Mutations in a nanobody modelled against archaeal elongation factor 1-beta

Target, elongation factor 1-beta from a Thermoprotei archaeon: MSGGRVLVVVKVYPESPEVSIEDLIERIKSVLPQNISLEKSEIEEIGFGIKILRAYIVMPEEYEGGTSDIENKLLSTEGVSQIEIEYVTRLPS

Starting nanobody (VHH): EVQLVESGGGLVQAGESLRLSCAASGSISNFYFAGWYRQPPGKQREGVAAILKNGRKFYAESVKGRFAISKANAKNTVYLQMNSLRPEDTAVYYCKVLVRGAVYWGQGTQVTVSS

Predicted structure:
């Protein structure tokens, strides 16, 4: 019986409108460890063709490095300008 | 936490220029997006110009070549230079800034261009 899980909701801001959101989603999935999953994504349009990705990420509560590690992995992803954690919540076990 | 106040609007004749200012009460030097929108009488709000963190600028087709967006970080201010104004540029102009994950809007400034 593993420890609990947490939901991390994060906003991913692309470098430019030419960054494909579909490509960005796939890149994010590829940088996440096997025990961390992208469960859901939403798109917020802010004008001028610019789209902000809201990613719903589930990870083990005891994941080493916590949300800072995820934030760094996402920020290092090609096409990402910045990352903002919107909220973190523990999921029912 | 950031309040945006637009100024520089007014009544002008077609062909004249105006410079709009958007002064921020808090730092916007780390913004992701800053932009100008406008709402013409009886119409929906539409984008006019924007500048991204990486310095790239965007303009609505109807204002390209006439309007220029810029930012003065030392003054915490975003500008819209509007040249060769036309009656169809008449609108309430709003400033929008996305910074530290939050969107802020100003209260708007009226621009009226008479023929």
């Amino acid at each position: 019986m593993s420890g609990g899980r947490v939901l991390v909701v994060v906003k991913v801001y692309p470098e430019s409108p030419e960054v494909s959101i579909e490509d960005l989603i796939e890149r994010i999935k590829s940088v996440l460890p096997q025990n961390i999953s992208l469960e859901k994504s939403e798109i917020e349009e802010i004008g001028f063709g610019i789209k902000i990705l809201r990613a719903y990420i589930v990870m083990p509560e005891e994941y080493e490095g916590g949300t800072s590690d995820i934030e760094n992995k996402l920020l290092s992803t090609e096409g990402v300008s910045q990352i903002e954690i919107e909220y973190v919540t523990r999921l029912p076990s | 936490e950031v309040q945006l106040v637009e100024s520089g609007g007014g009544l002008v004749q077609a062909g004249e220029s105006l410079r709009l200012s958007c002064a921020a009460s808090g730092s916007i030097s780390n913004f992701y997006f800053a932009g100008w929108y406008r709402q013409p009488p009886g119409k929906q709000r539409e984008g006019v110009a924007a500048i991204l963190k990486n310095g790239r600028k965007f303009y609505a087709e109807s204002v390209k070549g006439r309007f220029a967006i810029s930012k003065a970080n030392a003054k915490n201010t975003v500008y819209l230079q509007m040249n060769s104004l036309r009656p169809e540029d008449t609108a309430v102009y709003y400033c929008k800034v996305l910074v530290r994950g939050a969107v802020y809007w100003g209260q708007g400034t009226q621009v009226t261009v008479s023929s």

Residues are numbered sequentially along each chain, not by an antibody scheme. All structures and effects on binding were predicted, not measured, and may be mistaken.

The site on the target comprised strand residues Lys11, Tyr13, Pro14, Glu44, Ile46, Ile50, Ile52, Ser81, Gln82 and Glu84, together with loop residues Glu15 to Glu18 and Phe48. It thus combined a hydrophobic patch with polar, largely acidic surroundings. All mutations were in the nanobody, and each mutant was built from and compared with the best design so far, called the reference.

Mutant 1. Y32F, in CDR1, came out far behind the starting design in the prediction. Tyr32 had rested against target Tyr13, Pro14, Ile46, Ile50, Ile52, Ser81 and Gln82 and formed a hydrogen bond to the Pro14 backbone. With phenylalanine, the nanobody could not be placed reliably. Since only the hydroxyl was removed, that bond probably helped to position the ring.

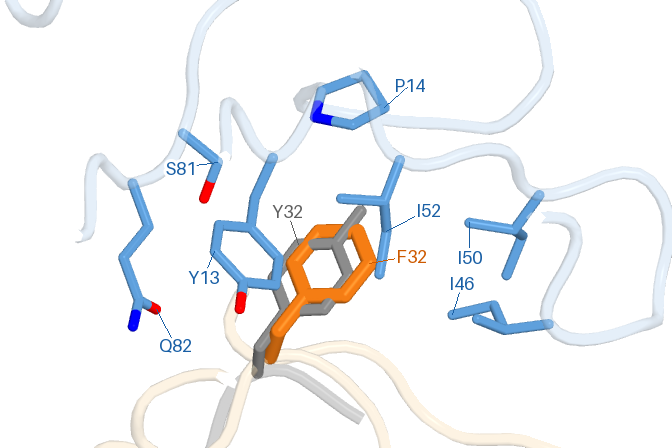
Y32F beside target Tyr13, Pro14, Ile46, Ile50, Ile52, Ser81 and Gln82, with the old side chain gray, the new one orange and target residues blue. Throughout, dashed lines are the polar contacts of just the one model drawn; the description keeps to bonds found in a majority of the models.

Mutant 2. With Y32L, the modelled interface deteriorated sharply, and the binding orientation was again uncertain. Leucine is hydrophobic but has neither the flat ring nor the hydroxyl, so it presumably could not both cover the patch and reach the target backbone.

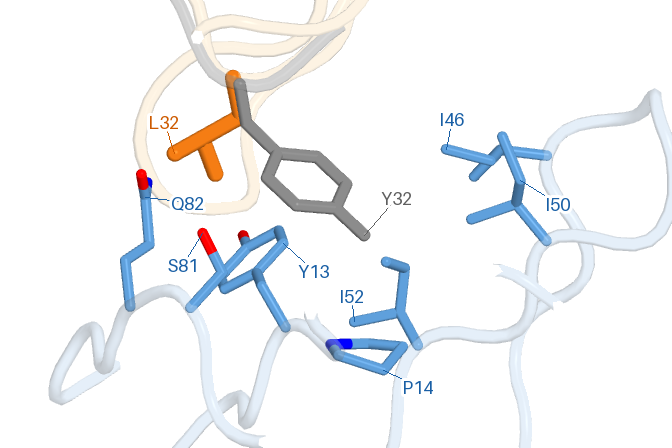
Y32L laid onto the reference pose, near target Tyr13, Pro14, Ile46, Ile50, Ile52, Ser81 and Gln82.

Mutant 3. F58L, in CDR2, came out ahead in the prediction and became the reference. Phe58 had contacted target Pro17 and Phe48; leucine kept both and added Ile50, suggesting that a branched side chain fitted this nonpolar corner better. The gain came even though Tyr32 lost contact with target Ile46 and Ile52, and nanobody Lys96 lost its hydrogen bond to the Ile46 backbone.

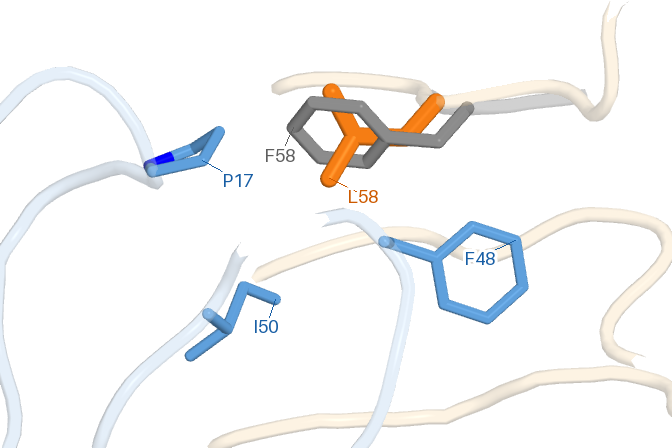
F58L with target Pro17, Phe48 and Ile50.

Mutant 4. Y32S/L58R fell far behind in the prediction, with no dependable arrangement of the complex. Serine is much too short to span the surface that Tyr32 covered, and arginine brought a charge to where Leu58 had met target Pro17, Phe48 and Ile50. Either could have been responsible.

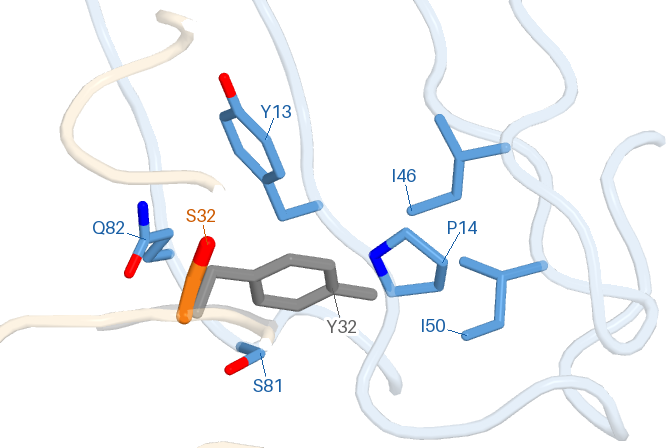
Y32S laid onto the reference pose, near target Tyr13, Pro14, Ile46, Ile50, Ser81 and Gln82.

Mutant 5. F33R, in CDR1, caused a large deterioration of the modelled interface and left its geometry unresolved. Phe33 had lain against target Ile46, Phe48 and Ile50. These side chains offer nothing to compensate a buried charge, which likely made arginine a poor substitute.

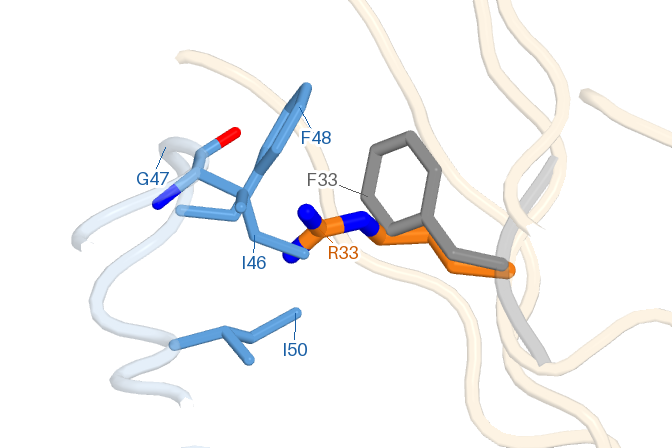
F33R laid onto the reference pose, near target Ile46, Gly47, Phe48 and Ile50.

Mutant 6. L52F/G101A came out well behind in the prediction and could not be positioned with confidence. Leu52, in CDR2, had contacted target Ile50, while Gly101, in CDR3, had only grazed target Lys11, Tyr13 and Glu84. Both mutations added bulk, so crowding was plausible, as was a restriction of the CDR3 backbone, but their effects were not separated.

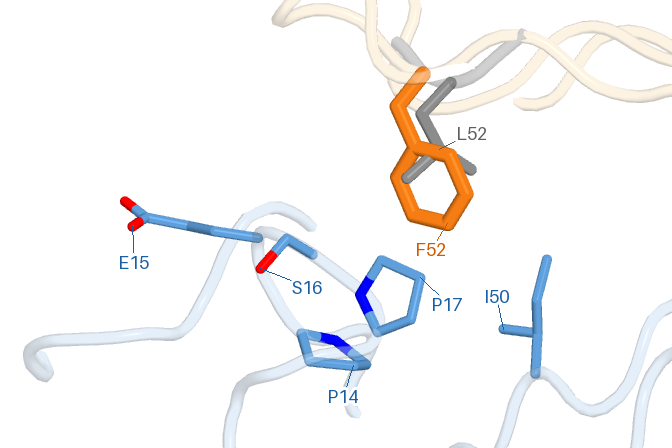
L52F with target Pro14, Glu15, Ser16, Pro17 and Ile50.

Mutant 7. R100G, in CDR3, left the prediction essentially level, and the reference was kept. Arginine and glycine both made only marginal contact with target Glu84. Despite the opposite charges, Arg100 apparently gained little from that neighbour.

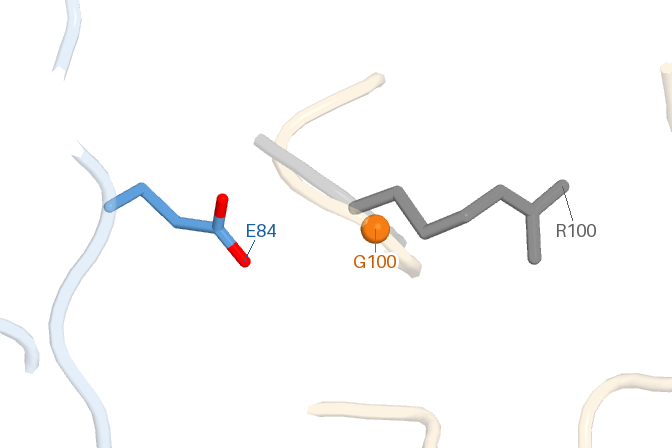
R100G with target Glu84.

Mutant 8. For Y32R/R100L, the modelled interface deteriorated greatly, and no trustworthy placement emerged. Removing the Arg100 side chain had just proved neutral, so the likelier cause was the exchange of the Tyr32 ring for a flexible, charged chain beside target Tyr13, Pro14 and Ile50.

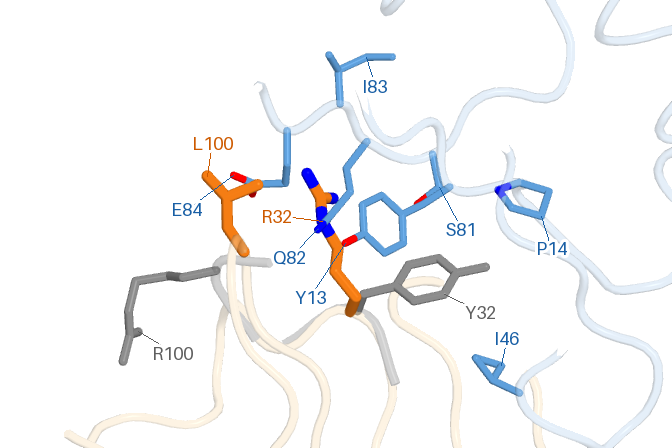
Y32R/R100L laid onto the reference pose, near target Tyr13, Pro14, Ile46, Ser81, Gln82, Ile83 and Glu84.

Mutant 9. L98V, in CDR3, made no appreciable difference to the prediction and was not retained. The shorter valine only brushed target Tyr13, against which leucine had rested, and target Gln82 lost both its contact with Tyr32 and a hydrogen bond from nanobody Lys53. The contacts did not explain why these losses cost so little.

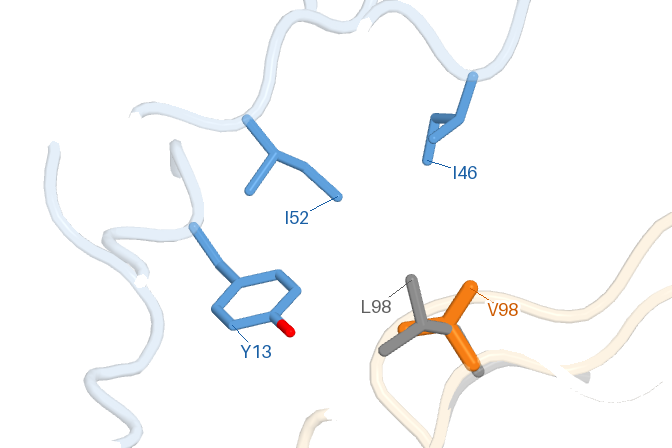
L98V with target Tyr13, Ile46 and Ile52.

Mutant 10. N30G, in CDR1, came out even with the reference, which remained in place. Neither residue contacted the target consistently, so there was little interface to gain or lose.

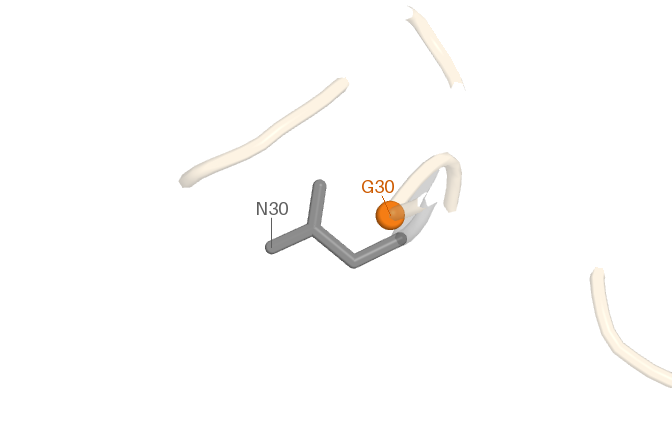
N30G, with no target residue close enough to be drawn.

Mutant 11. With R56Y/V103W, the modelled interface improved, and both mutations were carried forward. In CDR2, Arg56 had formed a salt bridge with target Glu18; tyrosine hydrogen-bonded to the same residue and also lay against Ser16 and Pro17. In CDR3, Val103 had made no lasting contact, whereas tryptophan reached target Ile46. The Gly101 backbone gained a hydrogen bond to target Glu84, while framework Tyr37 lost one to the Ile46 backbone. Both rings plausibly covered additional surface, but neither could be credited alone.

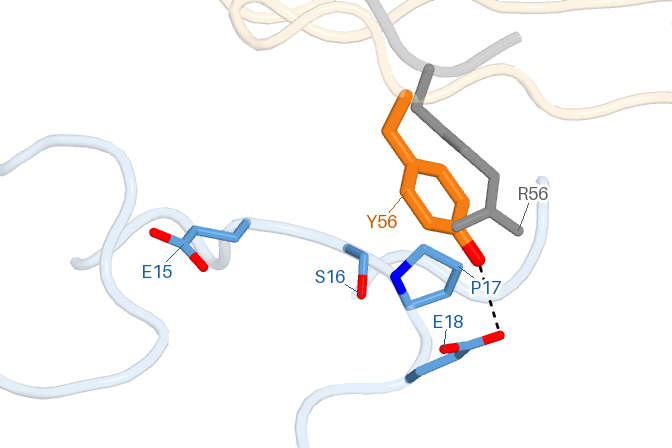
R56Y with target Glu15, Ser16, Pro17 and Glu18.

Mutant 12. L58V/R100E was on a par with the new reference in the prediction and was not adopted. Valine kept target Phe48 but lost Pro17 and Ile50, and glutamate, like arginine, stayed at the fringe of target Glu84. Unless the two effects cancelled, both the shorter hydrophobic side chain and the charge reversal were tolerated.

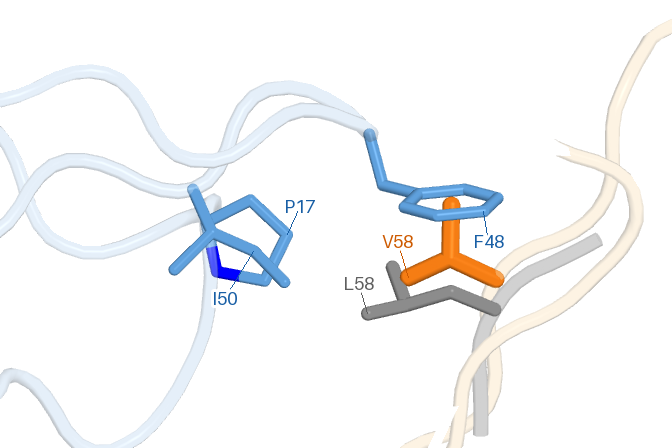
L58V with target Pro17, Phe48 and Ile50.

Mutant 13. Y56T came out behind in the prediction. Threonine had no persistent contact with the target, giving up Ser16, Pro17 and the hydrogen bond to Glu18. Elsewhere, Tyr32 lost target Ile50, and Tyr37 regained its bond to the Ile46 backbone. A hydroxyl on so short a side chain apparently could not reach the target loop.

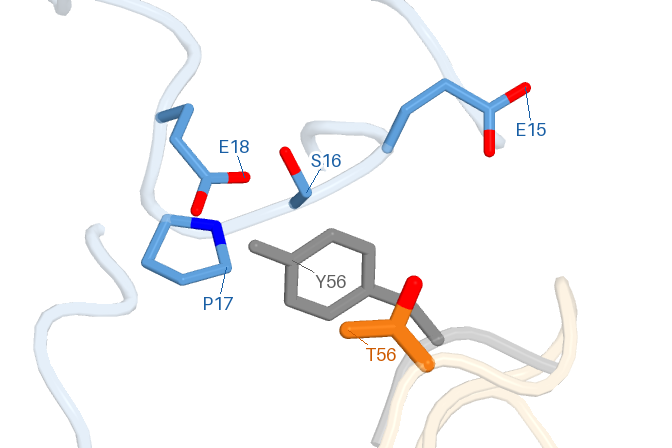
Y56T with target Glu15, Ser16, Pro17 and Glu18.

Mutant 14. Under R100W, the modelled interface held steady, and the reference stood. Even this large ring only skimmed target Glu84, as arginine had, suggesting that position 100 lay outside the main contact area. Tyr32 lost its contact with target Gln82 without evident cost.

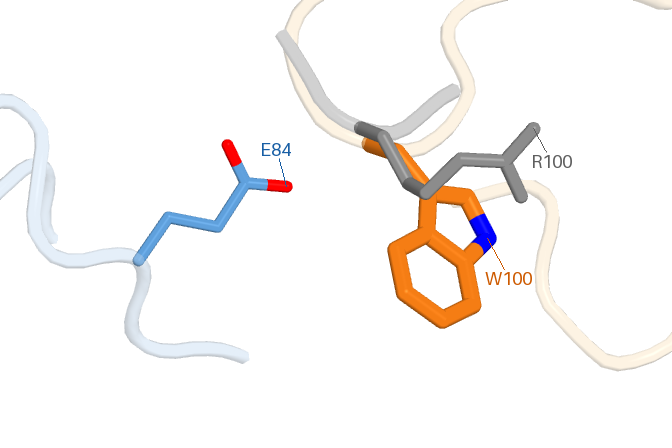
R100W with target Glu84.

Mutant 15. Y32F, now made in the later reference, came out behind in the prediction, though less severely than in mutant 1. Phenylalanine kept target Tyr13 and Ile50 and gained Ile46, but lost Gln82, Pro14 and the backbone hydrogen bond. Nanobody Phe33 also lost target Ile50. Without its hydroxyl, the ring seemed to shift toward the hydrophobic patch, which did not make up for the bond.

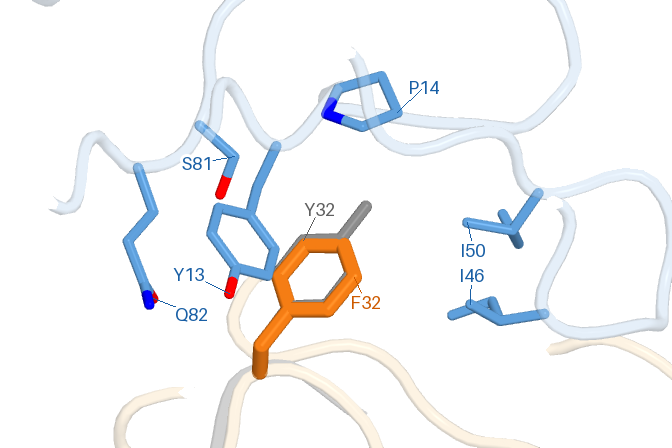
Y32F with target Tyr13, Pro14, Ile46, Ile50, Ser81 and Gln82.

Mutant 16. The pair R100N/W103I made the modelled interface deteriorate. Asparagine remained peripheral to target Glu84, while isoleucine lost the contact of Trp103 with target Ile46 and only grazed Glu44. Nanobody Tyr32 regained contact with Ile46, and Tyr37 and Lys96 bonded to its backbone again, but this did not compensate. Given the tolerance of position 100, loss of the tryptophan was the more probable cause.

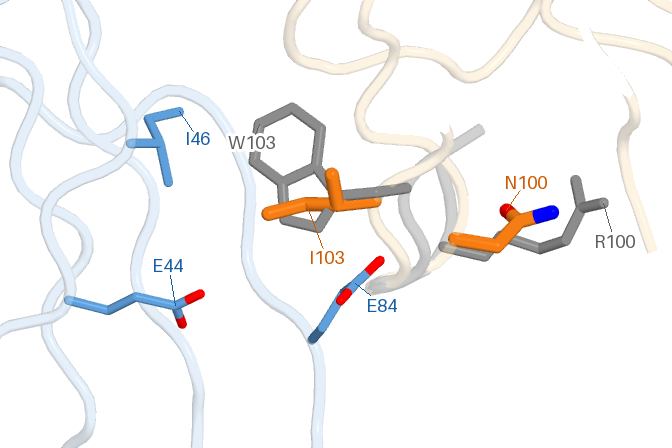
R100N/W103I with target Glu44, Ile46 and Glu84.

Mutant 17. Y59V/R100F came out neither ahead nor behind in the prediction and was set aside. Position 59, in CDR2, had no stable target contact with either residue, and phenylalanine at 100 was as marginal to target Glu84 as arginine.

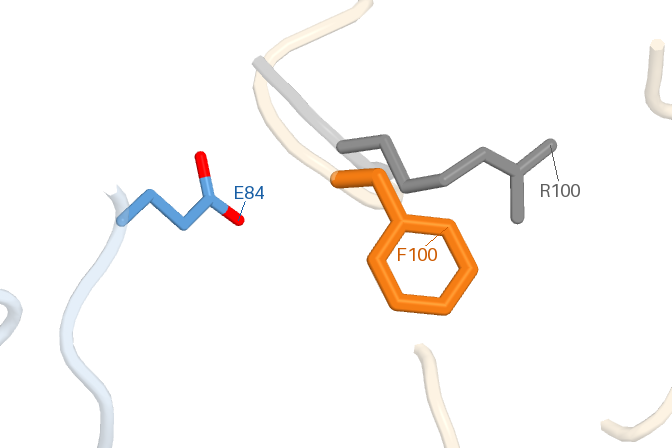
R100F with target Glu84.

Mutant 18. Y32M put the design far behind in the prediction. Methionine contacted target Tyr13, Gln82 and Glu84 but lost Pro14, Ile50 and the backbone hydrogen bond. The hydrogen bond from nanobody Lys53 to target Gln82 also gave way to simple contact. A flexible side chain with neither ring nor hydroxyl appeared unable to anchor this position.

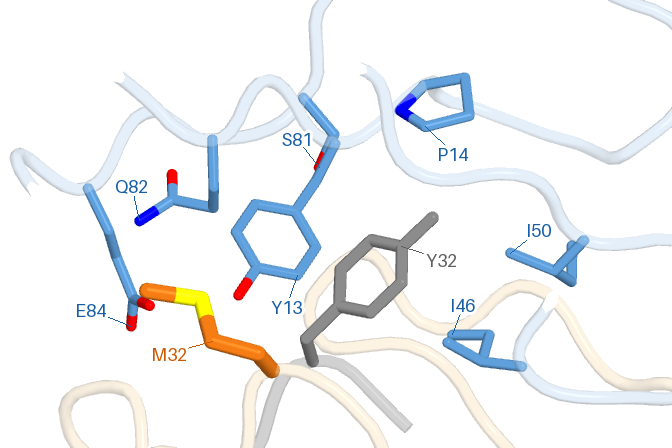
Y32M with target Tyr13, Pro14, Ile46, Ile50, Ser81, Gln82 and Glu84.

The best design overall was mutant 11, carrying R56Y/F58L/V103W. It came out far ahead of the starting nanobody in the prediction, with a confidently modelled interface.

Final nanobody: EVQLVESGGGLVQAGESLRLSCAASGSISNFYFAGWYRQPPGKQREGVAAILKNGYKLYAESVKGRFAISKANAKNTVYLQMNSLRPEDTAVYYCKVLVRGAWYWGQGTQVTVSS

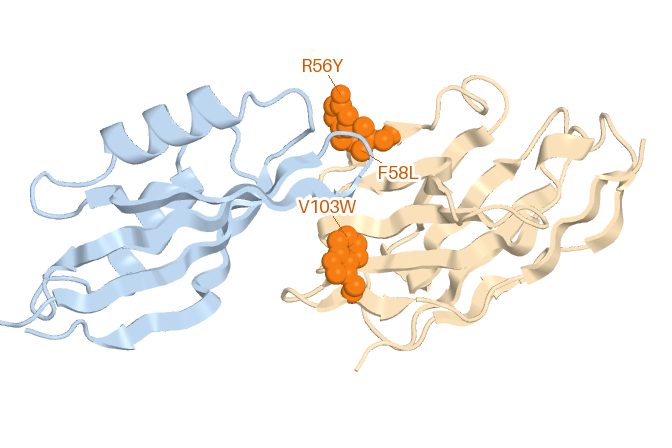
The final complex, with the target pale blue, the nanobody pale orange and the side chains that differ from the start as orange spheres.

For this target, the predictions favored a binder that covers the hydrophobic patch and forms hydrogen bonds around it. Nanobody position 32 called for tyrosine, with its ring against target Tyr13 and Ile50 and a bond to the Pro14 backbone; every mutant that replaced it fell behind. Target Ile46, Phe48 and Ile50 were best met by phenylalanine at 33 and leucine at 52 and 58, supported by nanobody Tyr37 and Ala50, although valine at 58 appeared tolerable. At the edges, the favored residues were large aromatics: tyrosine at 56 for target Ser16, Pro17 and Glu18, and probably tryptophan at 103 for Ile46. Nanobody Lys53, Asn54 and the Gly101 backbone supplied hydrogen bonds to target Gln82, the Glu15 backbone and Glu84, respectively.

The predictions argued against placing arginine on the hydrophobic patch, against short side chains at 56 and probably 103, and against enlarging 52 and 101 together. The substitutions tried at 30, 59, 98 and 100 offered no predicted gain, and a positive charge at 100 brought no evident benefit despite the nearby target Glu84.